User: What is the target, and where does the binder sit?

Model: It is a winged helix-turn-helix transcriptional regulator from Luteolibacter, possibly just one domain. The binder, a nanobody, sits across helices, strands and an arginine-rich loop.

User: The target sequence is: MSGTKTRLRAGLKEQGKALAGARKPLALGHPVRWALIREVAFHGPLPVKELAQRLGVDRPALSSHLPQLLECGIVAVFPDPGGDARRRCIGLSESATCHQNGHGLEVDFGELVVRFGEKGE

The starting nanobody is: DVQLVESGGGLVQPGGSLRLSCAASGRSFSLLDFGWFRQAPGKEREFVVAITAGGRTLDAVSLEGRFTISRDNAKNTVYLQINSLRPEDTAVYYCASSFVLDLDELGDPRAYDYWGQGTLVTVSS

Co-folded model of the target and the binder:
Amino acid sequence: MSGTKTRLRAGLKEQGKALAGARKPLALGHPVRWALIREVAFHGPLPVKELAQRLGVDRPALSSHLPQLLECGIVAVFPDPGGDARRRCIGLSESATCHQNGHGLEVDFGELVVRFGEKGE
Amino acid sequence: DVQLVESGGGLVQPGGSLRLSCAASGRSFSLLDFGWFRQAPGKEREFVVAITAGGRTLDAVSLEGRFTISRDNAKNTVYLQINSLRPEDTAVYYCASSFVLDLDELGDPRAYDYWGQGTLVTVSS
Repeated sequence: MSGTKTRLRAGLKEQGKALAGARKPLALGHPVRWALIREVAFHGPLPVKELAQRLGVDRPALSSHLPQLLECGIVAVFPDPGGDARRRCIGLSESATCHQNGHGLEVDFGELVVRFGEKGE
Repeated sequence: DVQLVESGGGLVQPGGSLRLSCAASGRSFSLLDFGWFRQAPGKEREFVVAITAGGRTLDAVSLEGRFTISRDNAKNTVYLQINSLRPEDTAVYYCASSFVLDLDELGDPRAYDYWGQGTLVTVSS
């Protein structure tokens, strides 16, 4: 009986540490968030209204997903690359790197790499 | 979600000053944009000032710079400093918030997702 309780405590500690390390993968685990990341990976920073239009969701629904992406550092807020000072855009975090290779577009967030496959592979 | 609670309203004399507070609870205070709006009896809700997550501010030109917004991320609180109070400033003052508004959305109450219940400021005539 006491060995079971000790094992459960150890499992909870390990599970808690593992869960903390999974924040970026969990943030990708929703169709809207996945599609958002793909859009900004291919197109650079985009305004929230434009992202909502591209993804076919309304602005409040898209906005409700932003904290999870922003908190874990997958995306960040940028000025409009087109120079419109009134716009704020969502783009990949500056710590993320993109590279095109034979497997498609890869986005490296450090602890996580996301690959968007090539068409027709 | 985000919950907002305003405080600091009350009765003040013309020419005085008042500081309102908006305490935010819930996730990600440092990522929120905030706006202050007000509504006088019989009037439409009016934009006062806003502050972005990055600290950039926008104020209503008609209010002549008498209203200053600030934020304290350590206390999860946004402030509205009102100076040179006039009877026309009598209104219910509302704190509002949302994530990642465009700068031209900061003055539009329809763009804000979260609202407090308001705090009444009365300026005696």

Model: All structures and outcomes here are computed predictions, not laboratory measurements. Numbering is sequential along each chain, not an antibody scheme. Mutated residues are the binder's, and their contact partners are the target's.

User: The first round makes Phe99→Leu and Asp102→Trp in CDR3. Phe99 touches Pro67 and hydrogen-bonds to Arg59 through its backbone; Asp102 salt-bridges Arg87 and bonds to Arg88's backbone. Do these mutations raise predicted binding?

Model: They don't; they lower it. No reliable pose emerges, and either could be responsible.

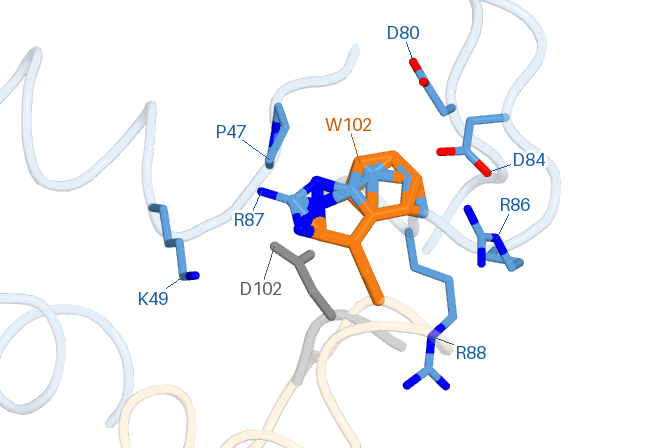
Asp102→Trp near target Arg86, Arg87 and Arg88, with the old side chain gray, the new one orange and the target blue. Throughout, dashed lines are the polar contacts of just the one model drawn; the text goes by what most predictions agree on, which may be fewer bonds.

User: In CDR1, Leu31 rests against Leu70 and Glu71. True or false: Leu31→Phe changes predicted binding very little.

Model: True. The ring keeps both partners, suggesting either hydrophobic side chain fits, though binder Arg27 loses Pro67 and binder Val100 loses Leu66. The starting design remains the current lead.

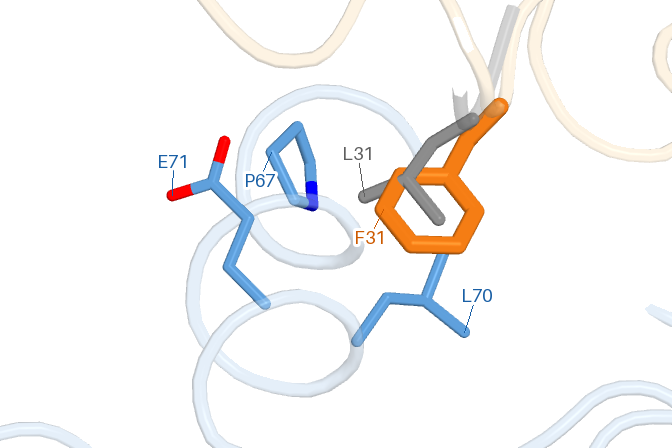
Leu31→Phe beside target Pro67, Leu70 and Glu71.

User: Does Phe99→Met, replacing the ring against Pro67, enhance modelled binding?

Model: No, it reduces it, leaving the placement uncertain. A flexible chain may cover proline less well than a flat ring.

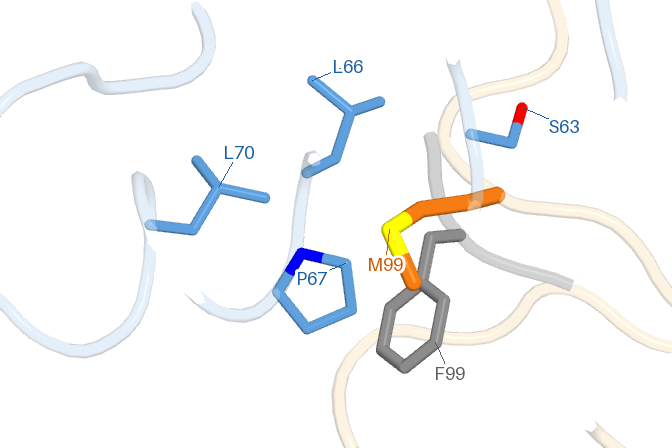
Phe99→Met near target Ser63, Leu66 and Pro67.

User: Asp33 in CDR1 salt-bridges Arg88. Is Asp33→Arg predicted to be beneficial, detrimental or neutral?

Model: Detrimental. No dependable pose forms, plausibly because attraction becomes repulsion.

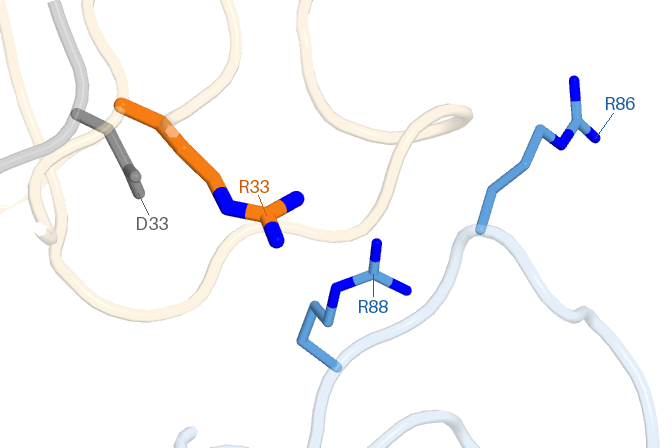
Asp33→Arg near target Arg86 and Arg88.

User: Leu101's backbone hydrogen-bonds to Arg88. Would Leu101→Gly be expected to help or hurt?

Model: Hurt, and the docking becomes uncertain. Glycine can make the same bond, but may leave CDR3 too flexible.

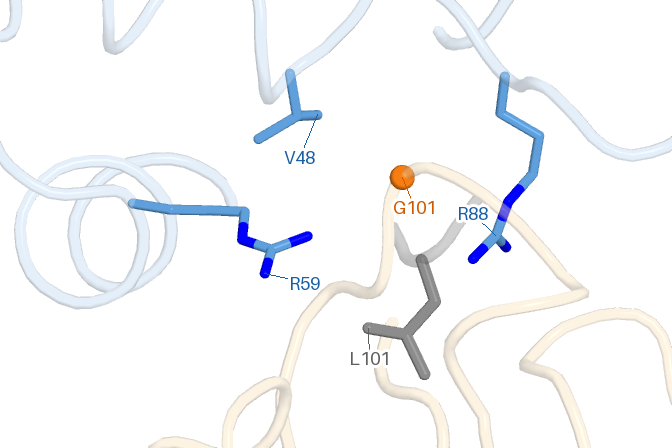
Leu101→Gly with target Val48, Arg59 and Arg88.

User: Leu103 shares a backbone hydrogen bond with Arg86 and lies against Arg86 and Arg88. Does Leu103→Tyr undermine the current lead's predicted binding?

Model: No, it builds on it and becomes the current lead. The contacts are unchanged, but an aromatic face may suit arginine's flat, charged group better.

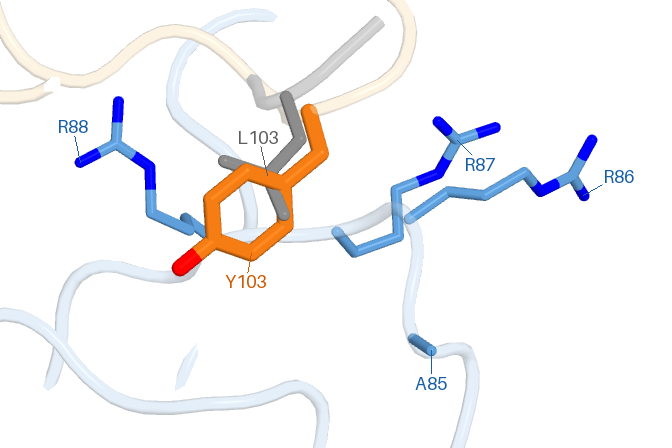
Leu103→Tyr beside target Arg86 and Arg88.

User: Next come Ser28→Gly and Leu31→Phe. Ser28 touches Pro67 and hydrogen-bonds to Glu71; Leu31 touches Leu70. Say whether they raise predicted binding.

Model: They do, and both carry forward. Gly28's backbone bonds to Glu71, and Phe31 covers Leu70 and Glu71. Binder Arg27 gains Gln68, while binder Val100 trades Leu66 for Arg88. Phe31 alone was neutral earlier, hinting at glycine or the combination, but Gly28 is never tested alone.

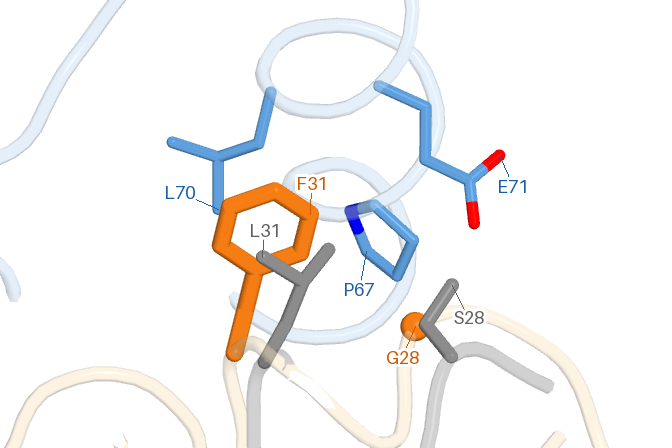
Ser28→Gly and Leu31→Phe near target Pro67, Leu70 and Glu71.

User: True or false: Asp33→Asn, at the salt bridge to Arg88, barely changes computed binding.

Model: False; it deteriorates sharply. Asn33 finds no steady partner, binder Thr52 and Leu101 lose Arg88, and binder Val100 loses Val77. Asparagine is similar in size but uncharged, so the negative charge appears to anchor this region.

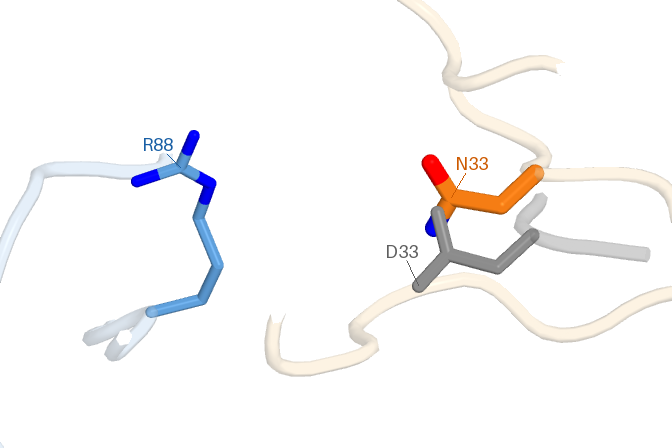
Asp33→Asn beside target Arg88.

User: Phe99 now touches Ser63, Leu66 and Pro67 and bonds to Arg59; Tyr103 holds Arg86 and Arg88. Does Phe99→Tyr with Tyr103→Leu enhance predicted binding?

Model: No, it reduces it. Both keep their partners, so the contacts offer no explanation. Undoing the earlier tyrosine gain may be enough, leaving Tyr99's effect unclear.

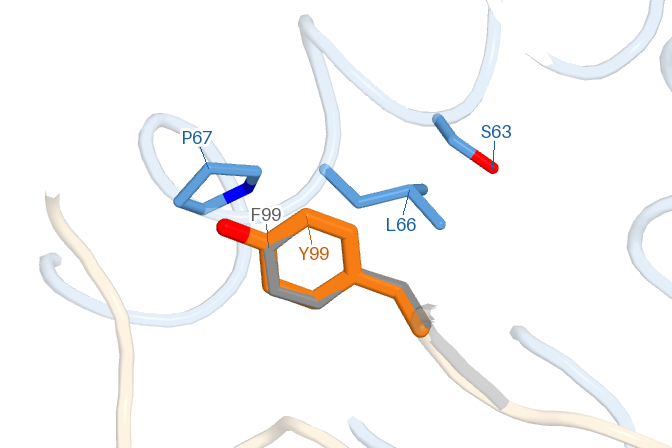
Phe99→Tyr beside target Ser63, Leu66 and Pro67.

User: Asp33→Asn and Tyr103→Val alter the bridge to Arg88 and the ring against Arg86 and Arg88. Which label fits the prediction: beneficial, detrimental or neutral?

Model: Strongly detrimental, with no trustworthy pose. Asn33 is very costly alone, so valine's share is unknown.

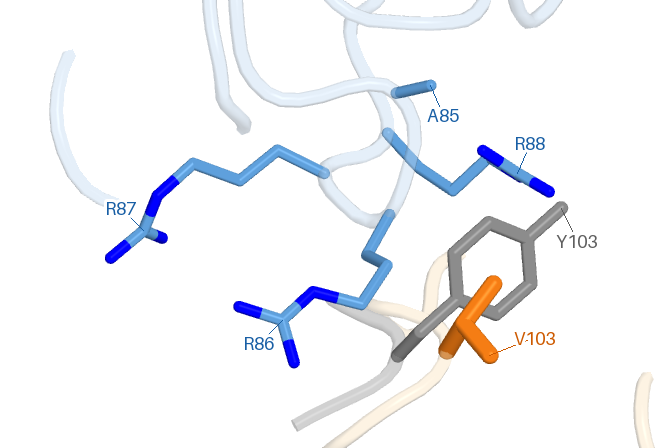
Tyr103→Val near target Arg86 and Arg88.

User: Gly28 bonds to Glu71, and Asp33 pairs with Arg88. Would Gly28→Arg with Asp33→Leu help or hurt in the model?

Model: Hurt, badly, and the nanobody has no settled position. Losing the charge again is a likely cause, though Arg28 may contribute.

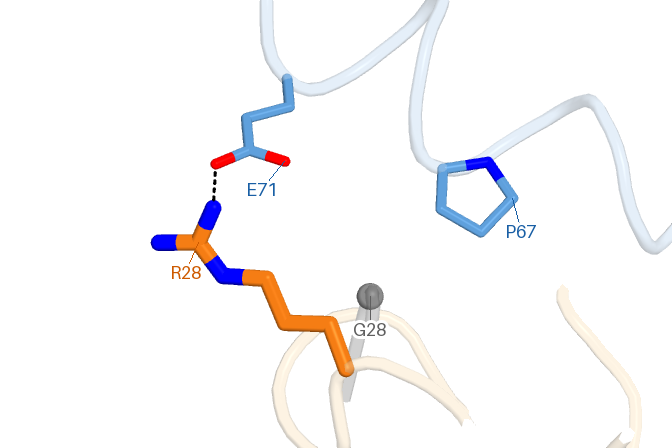
Gly28→Arg near target Pro67 and Glu71.

User: Phe99 meets Arg59, Ser63, Leu66 and Pro67; Leu101 bonds to Arg88. Do Phe99→Tyr and Leu101→Gly undermine predicted binding?

Model: Yes, severely. Tyr99 loses Arg59 and Leu66. Gly101 keeps its bond, but binder Thr52 and Asp102 lose their contacts with Arg88. Together the mutations may shift CDR3.

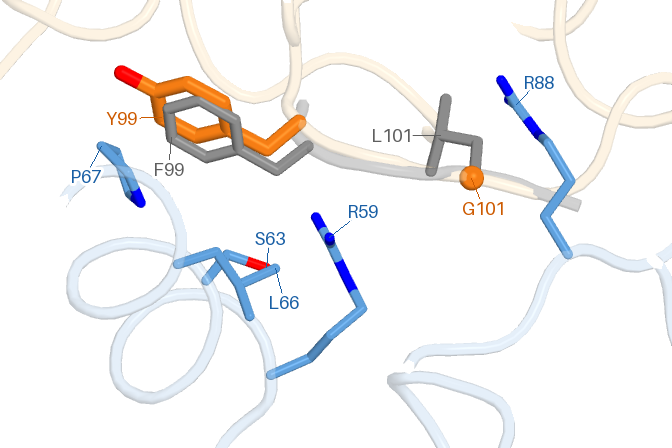
Phe99→Tyr and Leu101→Gly with target Arg59, Leu66, Pro67 and Arg88.

User: Ser30 in CDR1 has no steady partner. Say whether Ser30→Arg raises predicted binding.

Model: It doesn't; binding is flat, and the current lead stays. Arg30 only grazes Glu71, probably too little to matter.

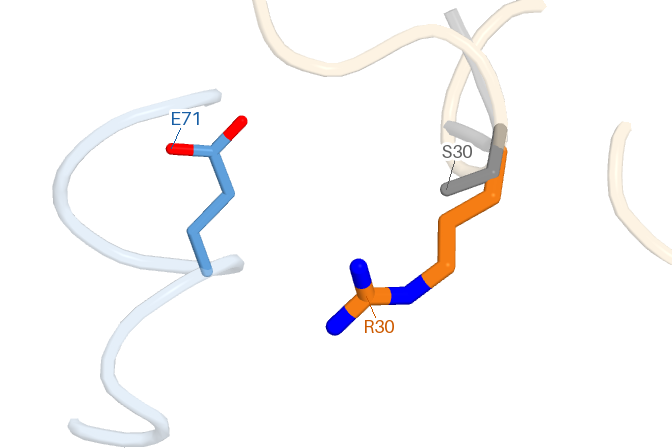
Ser30→Arg near target Glu71.

User: In CDR3, Asp104 touches Arg86, while Asp113 salt-bridges Arg59, touches Pro60 and hydrogen-bonds to Ser63. True or false: Asp104→Pro with Asp113→Tyr leaves modelled binding much the same.

Model: False; it falls steeply, with no credible pose. Two acids beside arginines disappear, and proline may distort the loop; these effects can't be separated.

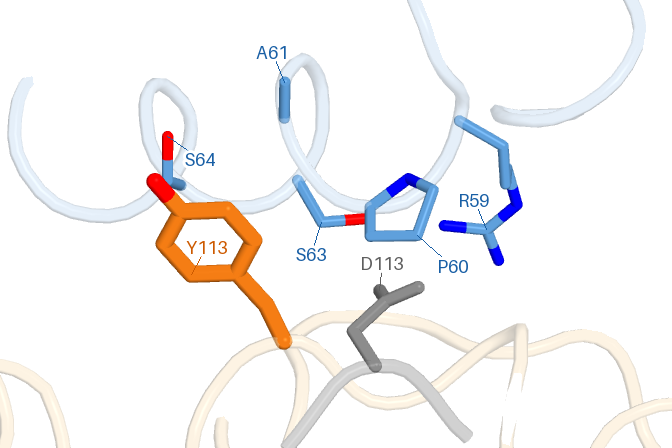
Asp113→Tyr near target Arg59, Pro60 and Ser63.

User: In CDR2, Ala53 skims Arg88 and Gly54 has no stable contact. Does Ala53→Ser with Gly54→Asp enhance predicted binding?

Model: Yes, and this becomes the current lead. Ser53 hydrogen-bonds to Arg88, and Asp54 brushes it. The new bond, the nearby negative charge or both could explain the gain.

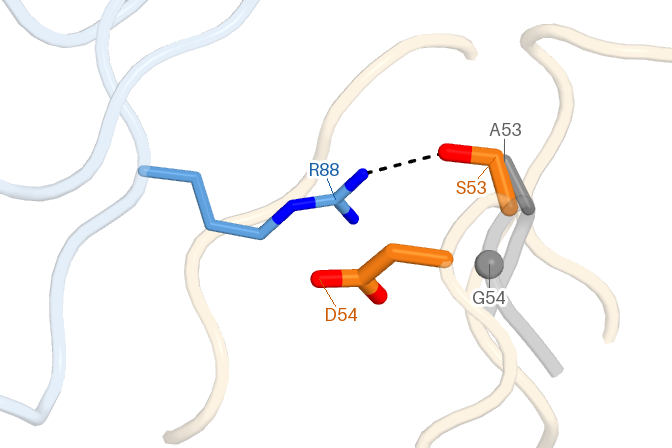
Ala53→Ser and Gly54→Asp beside target Arg88.

User: Leu101 bonds to Arg88, and Tyr103 lies against Arg86 and Arg88. Choose a predicted label for Leu101→Gly with Tyr103→Leu: beneficial, detrimental or neutral.

Model: Detrimental. Both positions keep their partners, but binder Phe99 gains Val48 and loses its Arg59 bond, and binder Arg27 loses packing against Pro67 and Glu71. Binder Arg56 bonds to Ala85's backbone but approaches the like-charged Arg88. Earlier rounds suggest both mutations cost something.

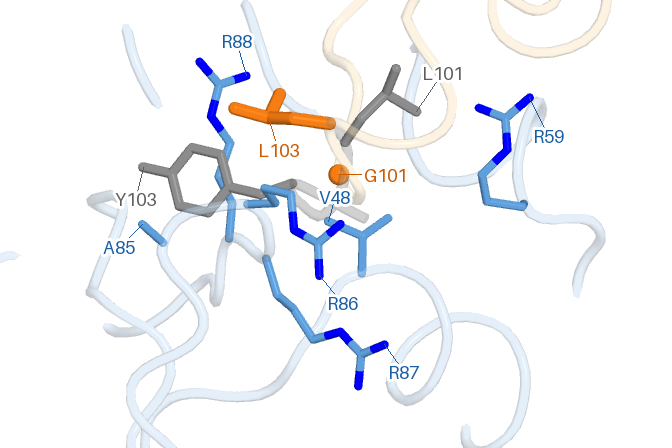
Leu101→Gly and Tyr103→Leu near target Arg59, Arg86 and Arg88.

User: At those same contacts with Arg86 and Arg88, would Leu101→Gly with Tyr103→Asp be expected to help or hurt?

Model: Hurt, greatly. Asp103 salt-bridges Arg88 but no longer packs against it. Binder Arg27 loses its Glu71 bridge, Phe99 swaps Pro67 for Val48 and Val77, and Val100 loses Val48. Alongside Gly101, aspartate fares worse than leucine, suggesting position 103 needs bulk more than charge.

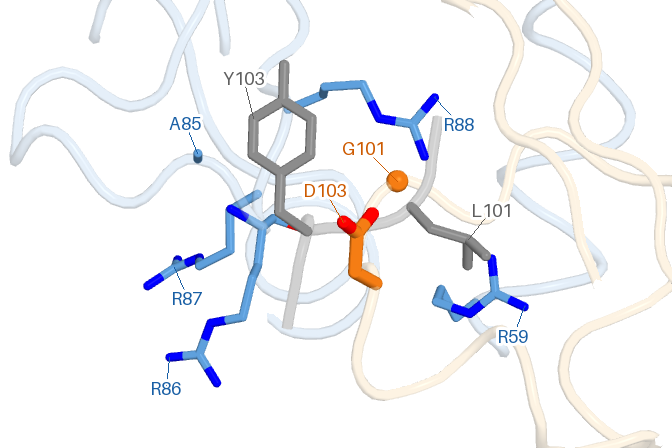
Leu101→Gly and Tyr103→Asp near target Arg86, Arg87 and Arg88.

User: Which design is best overall?

Model: The one carrying Ser28→Gly, Leu31→Phe, Ala53→Ser, Gly54→Asp and Leu103→Tyr. It is predicted to bind far better than the start, with moderate confidence in the interface.

Its sequence is: DVQLVESGGGLVQPGGSLRLSCAASGRGFSFLDFGWFRQAPGKEREFVVAITSDGRTLDAVSLEGRFTISRDNAKNTVYLQINSLRPEDTAVYYCASSFVLDYDELGDPRAYDYWGQGTLVTVSS

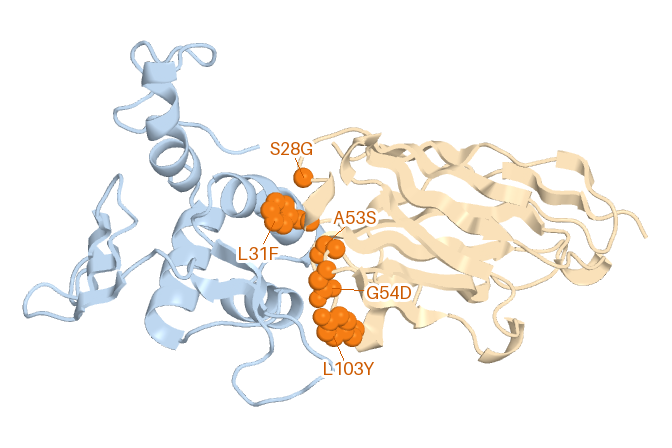
The final complex, with the target pale blue, the binder pale orange and changed side chains as orange spheres.

User: What does this target want from a binder?

Model: The predictions favor surrounding target Arg88 with an acid at binder position 33, an aromatic ring at 103, and the Ser53–Asp54 pair. They favor keeping Phe99 against Leu66 and Pro67, and Leu101 in the adjoining loop. Gly28 with Phe31 suits the helix bearing Leu70 and Glu71.

The modelled interface also uses binder Val100 against Val48, Val77 and Ile90, Arg27 against Glu71, and the acids Asp102, Asp104, Glu105 and Asp113 beside basic target residues, though none is tested alone.

The predictions argue against removing or reversing the charge at 33, methionine at 99, glycine at 101, and giving up the ring at 103, even for a salt bridge.